An arginine at the end of a helix, the middle one of three in a row, is the landmark of this site on a response regulator transcription factor from Streptomyces rochei. The binder is a 112-residue nanobody, numbered sequentially along its chain. All structures and binding effects described here are computed, not measured.

Target: MRNPSVPGQPLTPGQLAALRLAASGYTSRQIAARLGNTTESGVHLRLKEATVRLGARSRTHAVVIALRRRIIRFDDIEPATEPTPAEEGRADRAYWTTRYDA

Starting nanobody: EVQLVESGGGLVQAGGSLRLSCVASGITIKDHAMAWYRQPPGNERDWVATIYIDGTYYADSVKGRFTVSRDNAKNTLYLQMNSLEPEDTATYYCWDWYNQIWGQGTLVTVSS

The two are predicted to dock like this:
């Protein structure tokens, strides 16, 4: 893959799918598992290229720009989960786990 | 009920100009992310231009020659194509990202 992504170029279906799942809080490993046709490294590349195409400075900024441009919708984002007892033991996971009301 | 209908295609000599229109019905396209794509004969659909709420963007092959714009009063997206080259020959499609719908396409043939 020699041609770099440029700002303003529309996301590919794979980039959009990865960005939508990232917006729902999944890690690149989890996204790869859910998509089934790529690796964690492949997801990282898709998200990096989506960030460039959106003209964003980071993945967080890319999600916000995509929402502003209505490339992804709030209704497409999975709601916050509540911690289960098995998940409570990780402060870093608890820190990132939120509940979204739709 | 929701439709995008392209028009304005045709046969034009190299160096000429055309303006394509994409009229939306059943929706209001104000502020939608929308794009023009083109499909050369026997090839995949290629991105041409995008209009977002915050700006317009172009593929390198058309930059400086093509301009995307929108007229909200007419609920219409436009593609002004100048300095046309034979390589611009394709069926041109408009795409509304928000509703995820394509138009039917309009054929542009640029002859040398």
């Amino acid at each position: 893959m020699r041609n770099p992504s440029v700002p303003g170029q529309p996301l590919t279906p794979g980039q959009l799918a990865a960005l939508r799942l990232a917006a729902s809080g999944y890690t690149s490993r989890q996204i790869a598992a859910r998509l089934g046709n790529t690796t964690e490294s492949g997801v990282h590349l898709r998200l990096k290229e989506a960030t460039v195409r959106l003209g964003a400075r980071s993945r967080t900024h890319a999600v916000v720009i995509a929402l502003r441009r209505r490339i992804i919708r709030f209704d497409d984002i999975e709601p916050a989960t509540e911690p289960t007892p098995a998940e409570e033991g990780r402060a870093d996971r608890a820190y990132w786990t939120t509940r979204y009301d739709a | 009920e929701v439709q995008l209908v392209e028009s304005g295609g045709g046969l034009v000599q190299a160096g000429g100009s055309l303006r394509l229109s994409c009229v939306a019905s059943g929706i209001t396209i104000k502020d939608h992310a929308m794009a023009w794509y083109r499909q050369p004969p026997g090839n995949e659909r290629d991105w041409v231009a995008t209009i977002y709420i915050d700006g317009t963007y172009y593929a390198d092959s058309v930059k400086g020659r093509f301009t995307v714009s929108r007229d909200n009063a007419k609920n219409t997206l436009y593609l002004q194509m100048n300095s046309l080259e034979p390589e611009d020959t394709a069926t041109y499609y408009c795409w509304d990202w928000y509703n995820q719908i394509w138009g039917q396409g309009t054929l542009v043939t640029v002859s040398s």

Each trial changes the nanobody and is compared with the template, the best design so far.

## Trial 1: positions 52 and 54

Problem: What does p.Tyr52Pro+p.Asp54Trp do in CDR2?

Solution: It is predicted to be very harmful. In the template, Tyr52 rests against the target's Gly8, Arg69 and Ile71, while Asp54 forms a salt bridge with Arg69. The variant has no reliable placement on the target, and neither change can be blamed separately.

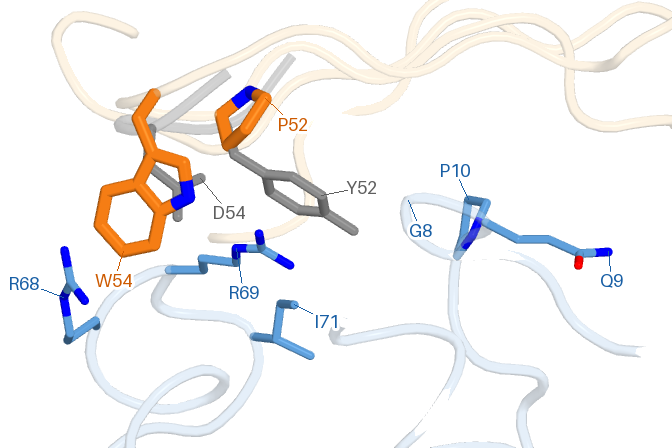
p.Tyr52Pro+p.Asp54Trp overlaid on the template's pose near target Gly8, Arg69 and Ile71, with old side chains gray, new ones orange and target residues blue. The close-ups each come from a single predicted structure, whose polar contacts are dashed; the text counts only contacts that most of the models share.

## Trial 2: position 53

Problem: How does p.Ile53Pro fare in CDR2?

Solution: Predicted affinity is far lower. Ile53 only grazes the target's Arg68, yet proline leaves the binding mode uncertain. Its rigid backbone may distort the loop that presents Tyr52 and Asp54.

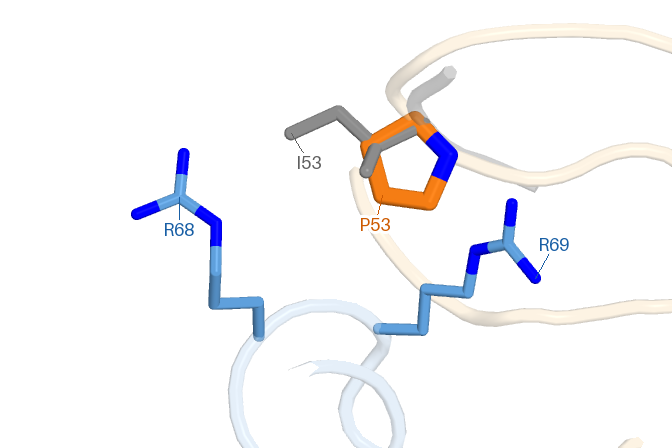
p.Ile53Pro beside target Arg68 and Arg69.

## Trial 3: position 32

Problem: What follows from p.His32Arg in CDR1?

Solution: The change is predicted to be harmless, and the template stays. His32 brushes the target's Arg70, whereas Arg32 makes no lasting contact. Elsewhere, gains and losses may cancel: Ile53 reaches target Arg69, and Tyr98 gains a hydrogen bond to target Arg73 but leaves Arg70.

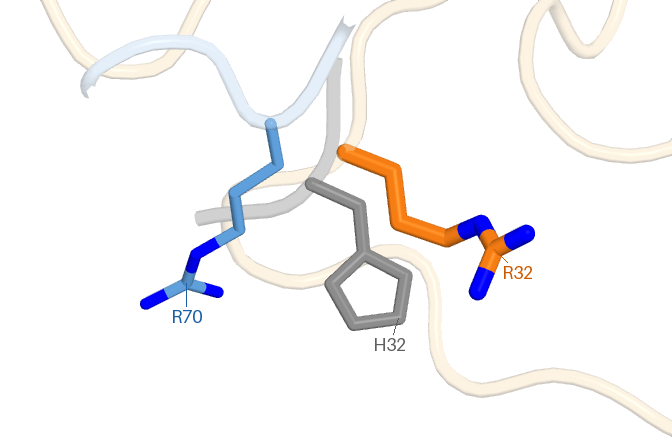
p.His32Arg beside target Arg70.

## Trial 4: positions 52 and 98

Problem: What is the effect of p.Tyr52Val+p.Tyr98Val, in CDR2 and CDR3?

Solution: Predicted affinity is about the same, so the template is kept. Val52 retains the target's Arg69 but loses Gly8 and Ile71; Val98 retains the target's Arg70 but loses Arg73. These small hydrophobic side chains apparently suffice here, despite covering less surface.

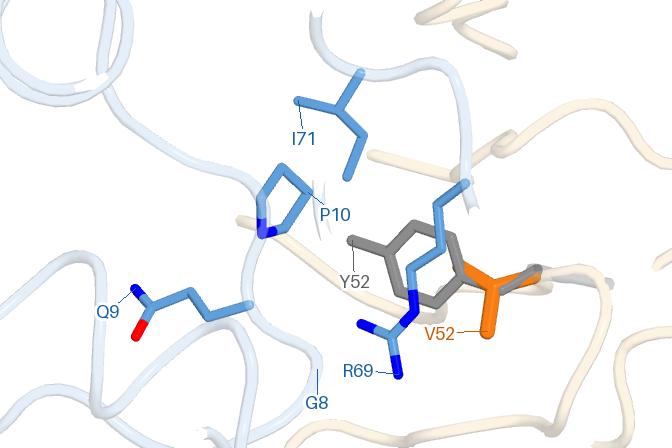
p.Tyr52Val near target Gly8, Arg69 and Ile71.

## Trial 5: position 52

Problem: What happens with p.Tyr52Lys?

Solution: It is predicted to destabilize the complex severely. No dependable binding mode remains. Lysine probably suits this spot poorly because it brings positive charge to where a neutral ring lies against the target's Arg69 and hydrophobic Ile71.

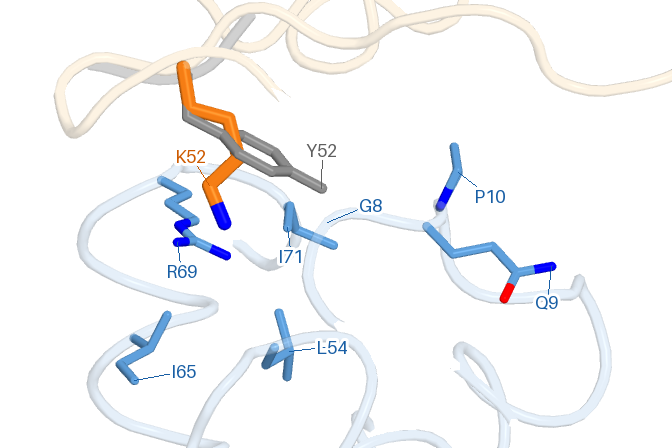
p.Tyr52Lys overlaid on the template's pose near target Gly8, Arg69 and Ile71.

## Trial 6: positions 52 and 54

Problem: How does p.Tyr52Trp+p.Asp54Ser compare with the template?

Solution: Its predicted affinity is much lower, and its placement is unresolved. Tryptophan may crowd the space Tyr52 occupies, and serine cannot supply Asp54's salt bridge to target Arg69. Either could be responsible.

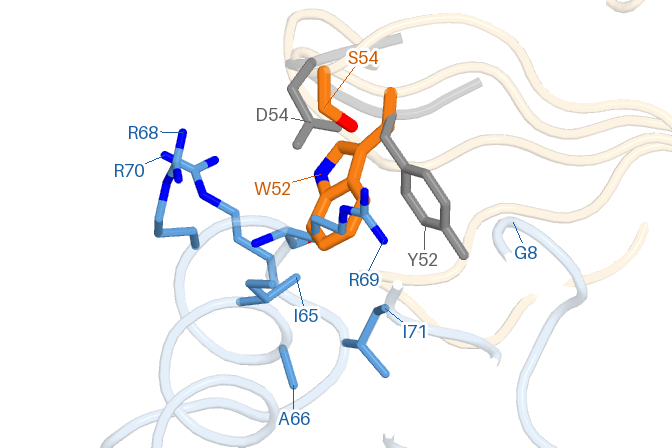
p.Tyr52Trp+p.Asp54Ser overlaid on the template's pose near target Gly8, Arg69 and Ile71.

## Trial 7: position 50

Problem: What does p.Thr50Val do in CDR2?

Solution: It is predicted to stabilize the complex and enters the template. Thr50 hydrogen-bonds to the backbone of target Gly8, which the similarly shaped but nonpolar valine merely skims. The binder's Ala33 gains a backbone-to-backbone hydrogen bond with target Arg69, while framework residues Tyr37 and Trp47 lose target Pro10 and Gly8, respectively. A small shift in seating may explain the benefit.

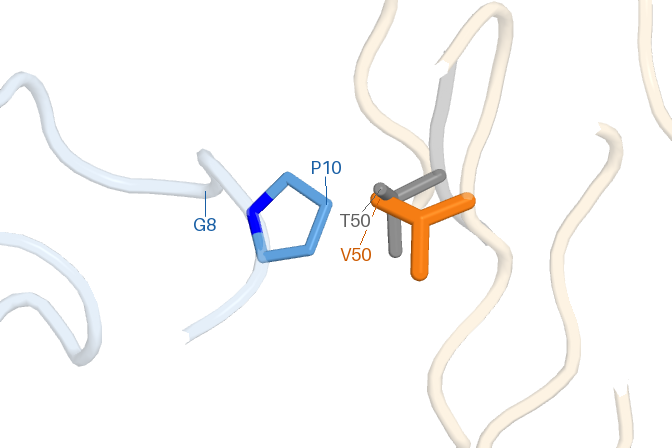
p.Thr50Val beside target Gly8 and Pro10.

## Trial 8: position 99

Problem: How does p.Asn99Ser fare in CDR3?

Solution: This change is predicted to be helpful and is carried forward. Neither side chain steadily touches the target, so the effect is presumably indirect. The binder's Tyr37 regains target Pro10, Asp54 packs against target Arg69, and Tyr57 hydrogen-bonds to that arginine. Ala33's hydrogen bond and Tyr98's contact with target Arg70 disappear.

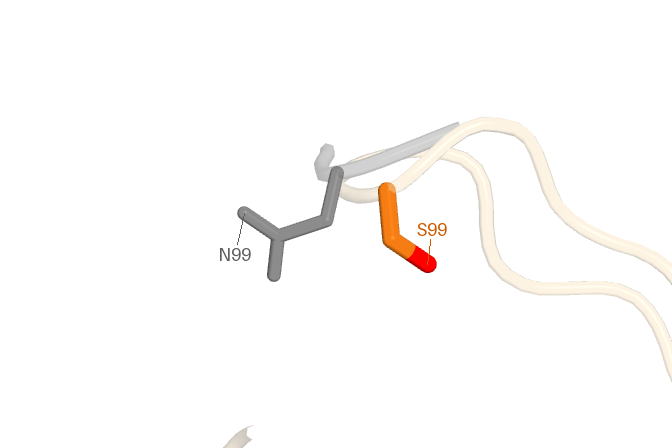
p.Asn99Ser, with no target residue close enough to draw.

## Trial 9: position 54

Problem: What follows from p.Asp54Gly?

Solution: The complex is predicted to be greatly destabilized. Asp54 both packs and pairs its charge with target Arg69; glycine can do neither, and no convincing arrangement emerges. This single change suggests that the salt bridge anchors CDR2.

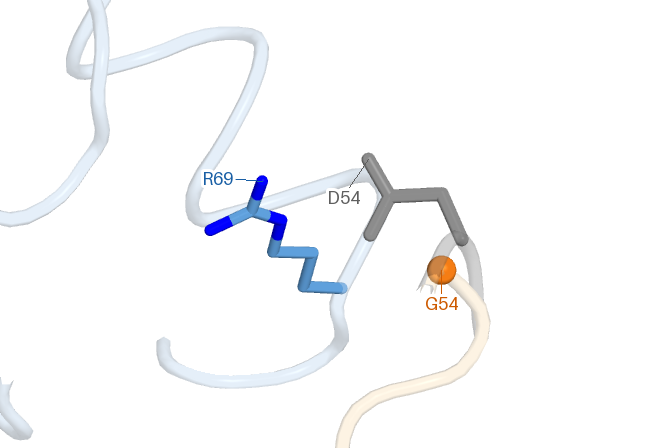
p.Asp54Gly beside target Arg69.

## Trial 10: positions 52 and 57

Problem: What is the effect of p.Tyr52Leu+p.Tyr57Ala in CDR2?

Solution: The pair is predicted to be very harmful. In this template Tyr52 also hydrogen-bonds to the backbone of target Gly8, while Tyr57 covers target Pro7 and Gly8 and bonds to Arg69. Both rings and their hydroxyls go at once, which may be why the variant finds no reliable placement.

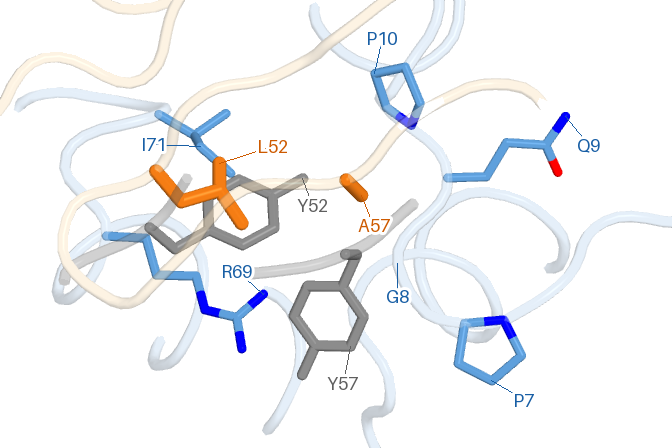
p.Tyr52Leu+p.Tyr57Ala near target Pro7, Gly8, Arg69 and Ile71.

## Trial 11: positions 50 and 52

Problem: What happens with p.Val50Thr+p.Tyr52Leu?

Solution: Predicted affinity falls steeply, and the binding mode becomes uncertain. Val50 lightly touches target Gly8 and Pro10, next to Tyr52's broader contacts. Since the starting design docks with Thr50, leucine is the likelier culprit, though it is not tested alone.

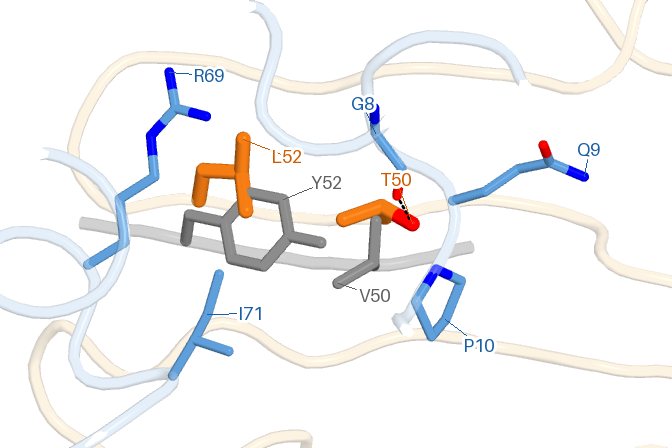
p.Val50Thr+p.Tyr52Leu near target Gly8, Pro10, Arg69 and Ile71.

## Trial 12: position 54

Problem: How does p.Asp54Tyr fare?

Solution: It is predicted to destabilize the complex strongly. An aromatic ring can stack on arginine, but here it yields no credible complex in place of the salt bridge to target Arg69. With glycine also failing, negative charge seems to matter more than size.

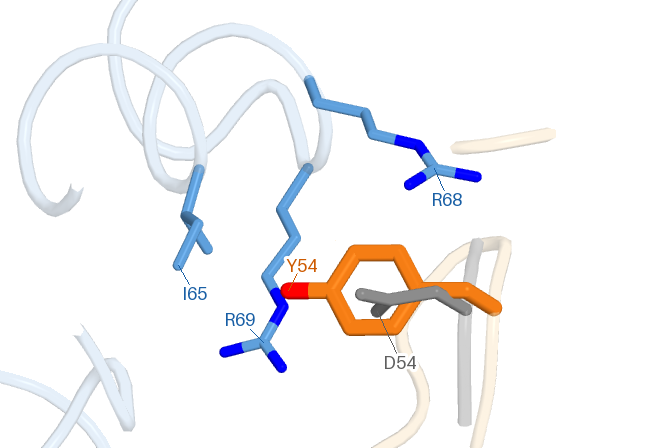
p.Asp54Tyr overlaid on the template's pose near target Ile65, Arg68 and Arg69.

## Trial 13: position 53

Problem: What does p.Ile53Pro do in the current template?

Solution: Predicted affinity is lower, though less drastically than in trial 2. Ile53 lies against target Arg68, whereas Pro53 meets Arg69, and the binder's Val50 settles onto target Pro10. The complex holds its shape this time, but proline may still strain the loop.

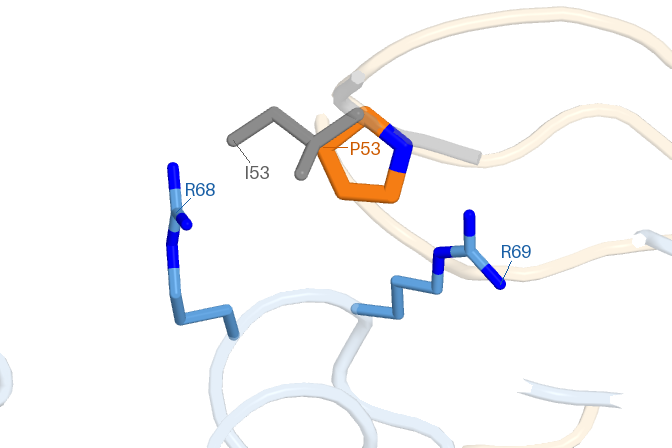
p.Ile53Pro beside target Arg68 and Arg69.

## Trial 14: position 98

Problem: What is the effect of p.Tyr98Lys in CDR3?

Solution: It is predicted to be harmful. Tyr98 leans on the target's Arg73, while lysine finds no stable partner. A positive side chain is probably unwelcome among these arginines, where neutral valine is tolerated in trial 4.

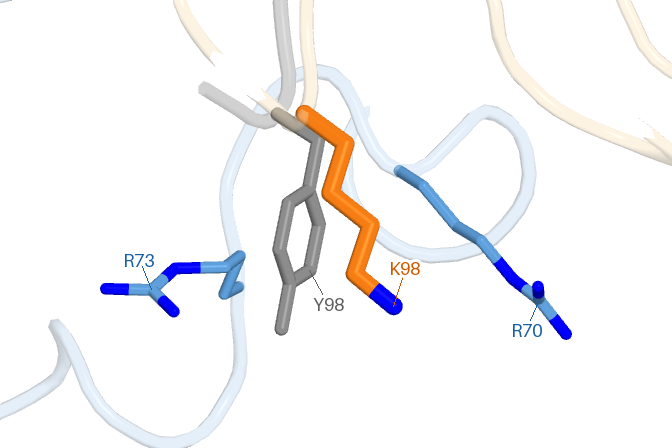
p.Tyr98Lys beside target Arg70 and Arg73.

## Trial 15: positions 32 and 97

Problem: What follows from p.His32Arg+p.Trp97Met, in CDR1 and CDR3?

Solution: Predicted affinity is higher, and both changes join the template. Met97 keeps tryptophan's contacts with target Pro10 and Ile71. The binder's Val50 and Trp95 now pack against Pro10 too, and Ile53 against target Arg69, perhaps because flexible methionine allows closer seating. Position 32 trades a faint contact with target Arg70 for a potentially repulsive spot near Arg73. Arg32 alone makes little difference in trial 3, which points toward Met97, but that template differs, so the credit remains uncertain.

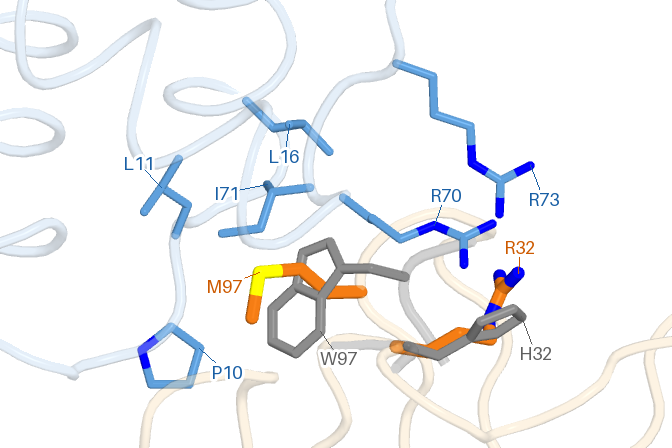
p.His32Arg+p.Trp97Met near target Pro10, Arg70, Ile71 and Arg73.

## Trial 16: position 52

Problem: How does p.Tyr52Gly fare?

Solution: The change is predicted to be very harmful. Glycine offers nothing to replace Tyr52's hydrogen bond to target Gly8 or its packing on Gly8, Arg69 and Ile71, and the placement becomes unreliable. Unlike valine, it probably leaves too large a gap.

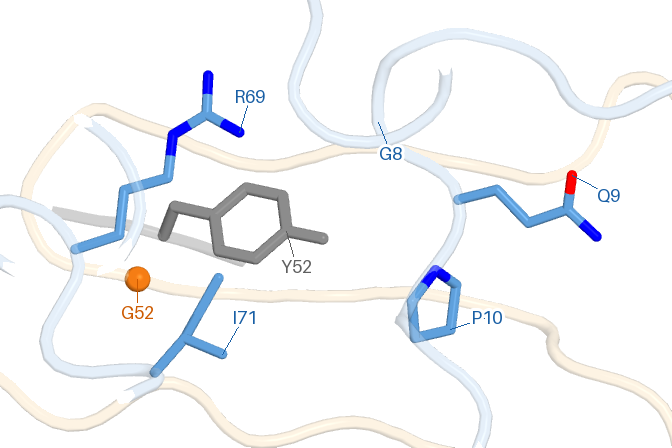
p.Tyr52Gly near target Gly8, Arg69 and Ile71.

## Trial 17: position 98

Problem: What does p.Tyr98Lys do in the current template?

Solution: Predicted affinity is far lower. Tyr98 now lies against target Arg73 and Asp76 and hydrogen-bonds to the latter. Lysine loses Asp76 and presses its positive charge against Arg73, which may explain the heavier penalty than in trial 14. The binder's Arg32 also moves away from Arg73, and Tyr57 loses target Pro7.

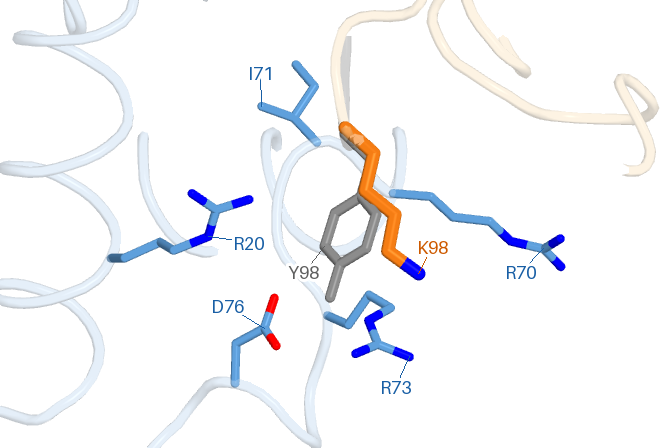
p.Tyr98Lys near target Arg70, Arg73 and Asp76.

## The resulting design

The best design is the template from trial 15, carrying p.His32Arg+p.Thr50Val+p.Trp97Met+p.Asn99Ser. Its predicted affinity is far higher than the starting nanobody's, and its interface is modelled with confidence.

Final nanobody: EVQLVESGGGLVQAGGSLRLSCVASGITIKDRAMAWYRQPPGNERDWVAVIYIDGTYYADSVKGRFTVSRDNAKNTLYLQMNSLEPEDTATYYCWDMYSQIWGQGTLVTVSS

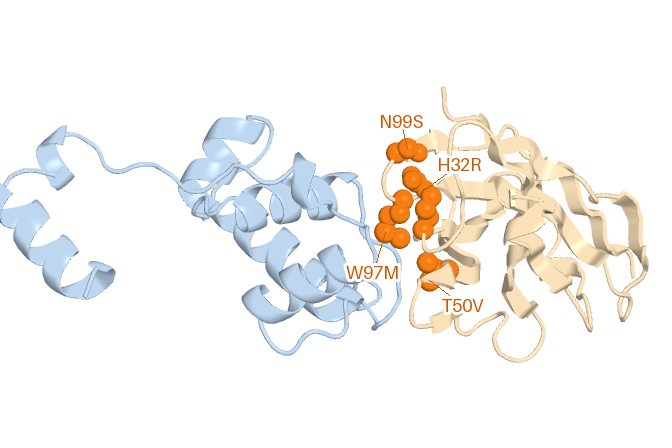
The whole final complex, with the target pale blue, the binder pale orange and the side chains that differ from the start as orange spheres.

## What this target wants

The predictions favor a binder that surrounds target Arg69 with CDR2: negatively charged Asp54 for the salt bridge, Tyr57 for a hydrogen bond, and Ile53 and Tyr52 for packing. Tyr52 also links Gly8 and Ile71 of the target. Valine is the only substitute tolerated there, and only one variant, which also carries Val98, tests it.

Around target Pro10, the predictions favor nonpolar surface from the binder's Tyr37, Trp47, Val50, Trp95 and Met97. Position 98 suits a neutral side chain, with tyrosine reaching target Arg73 and Asp76. Ser99 appears to help indirectly, while Arg32 is accommodated without a demonstrated benefit of its own.

The predictions argue against lysine at binder positions 52 and 98, glycine at 52, proline at 53, and any of the tested replacements for Asp54.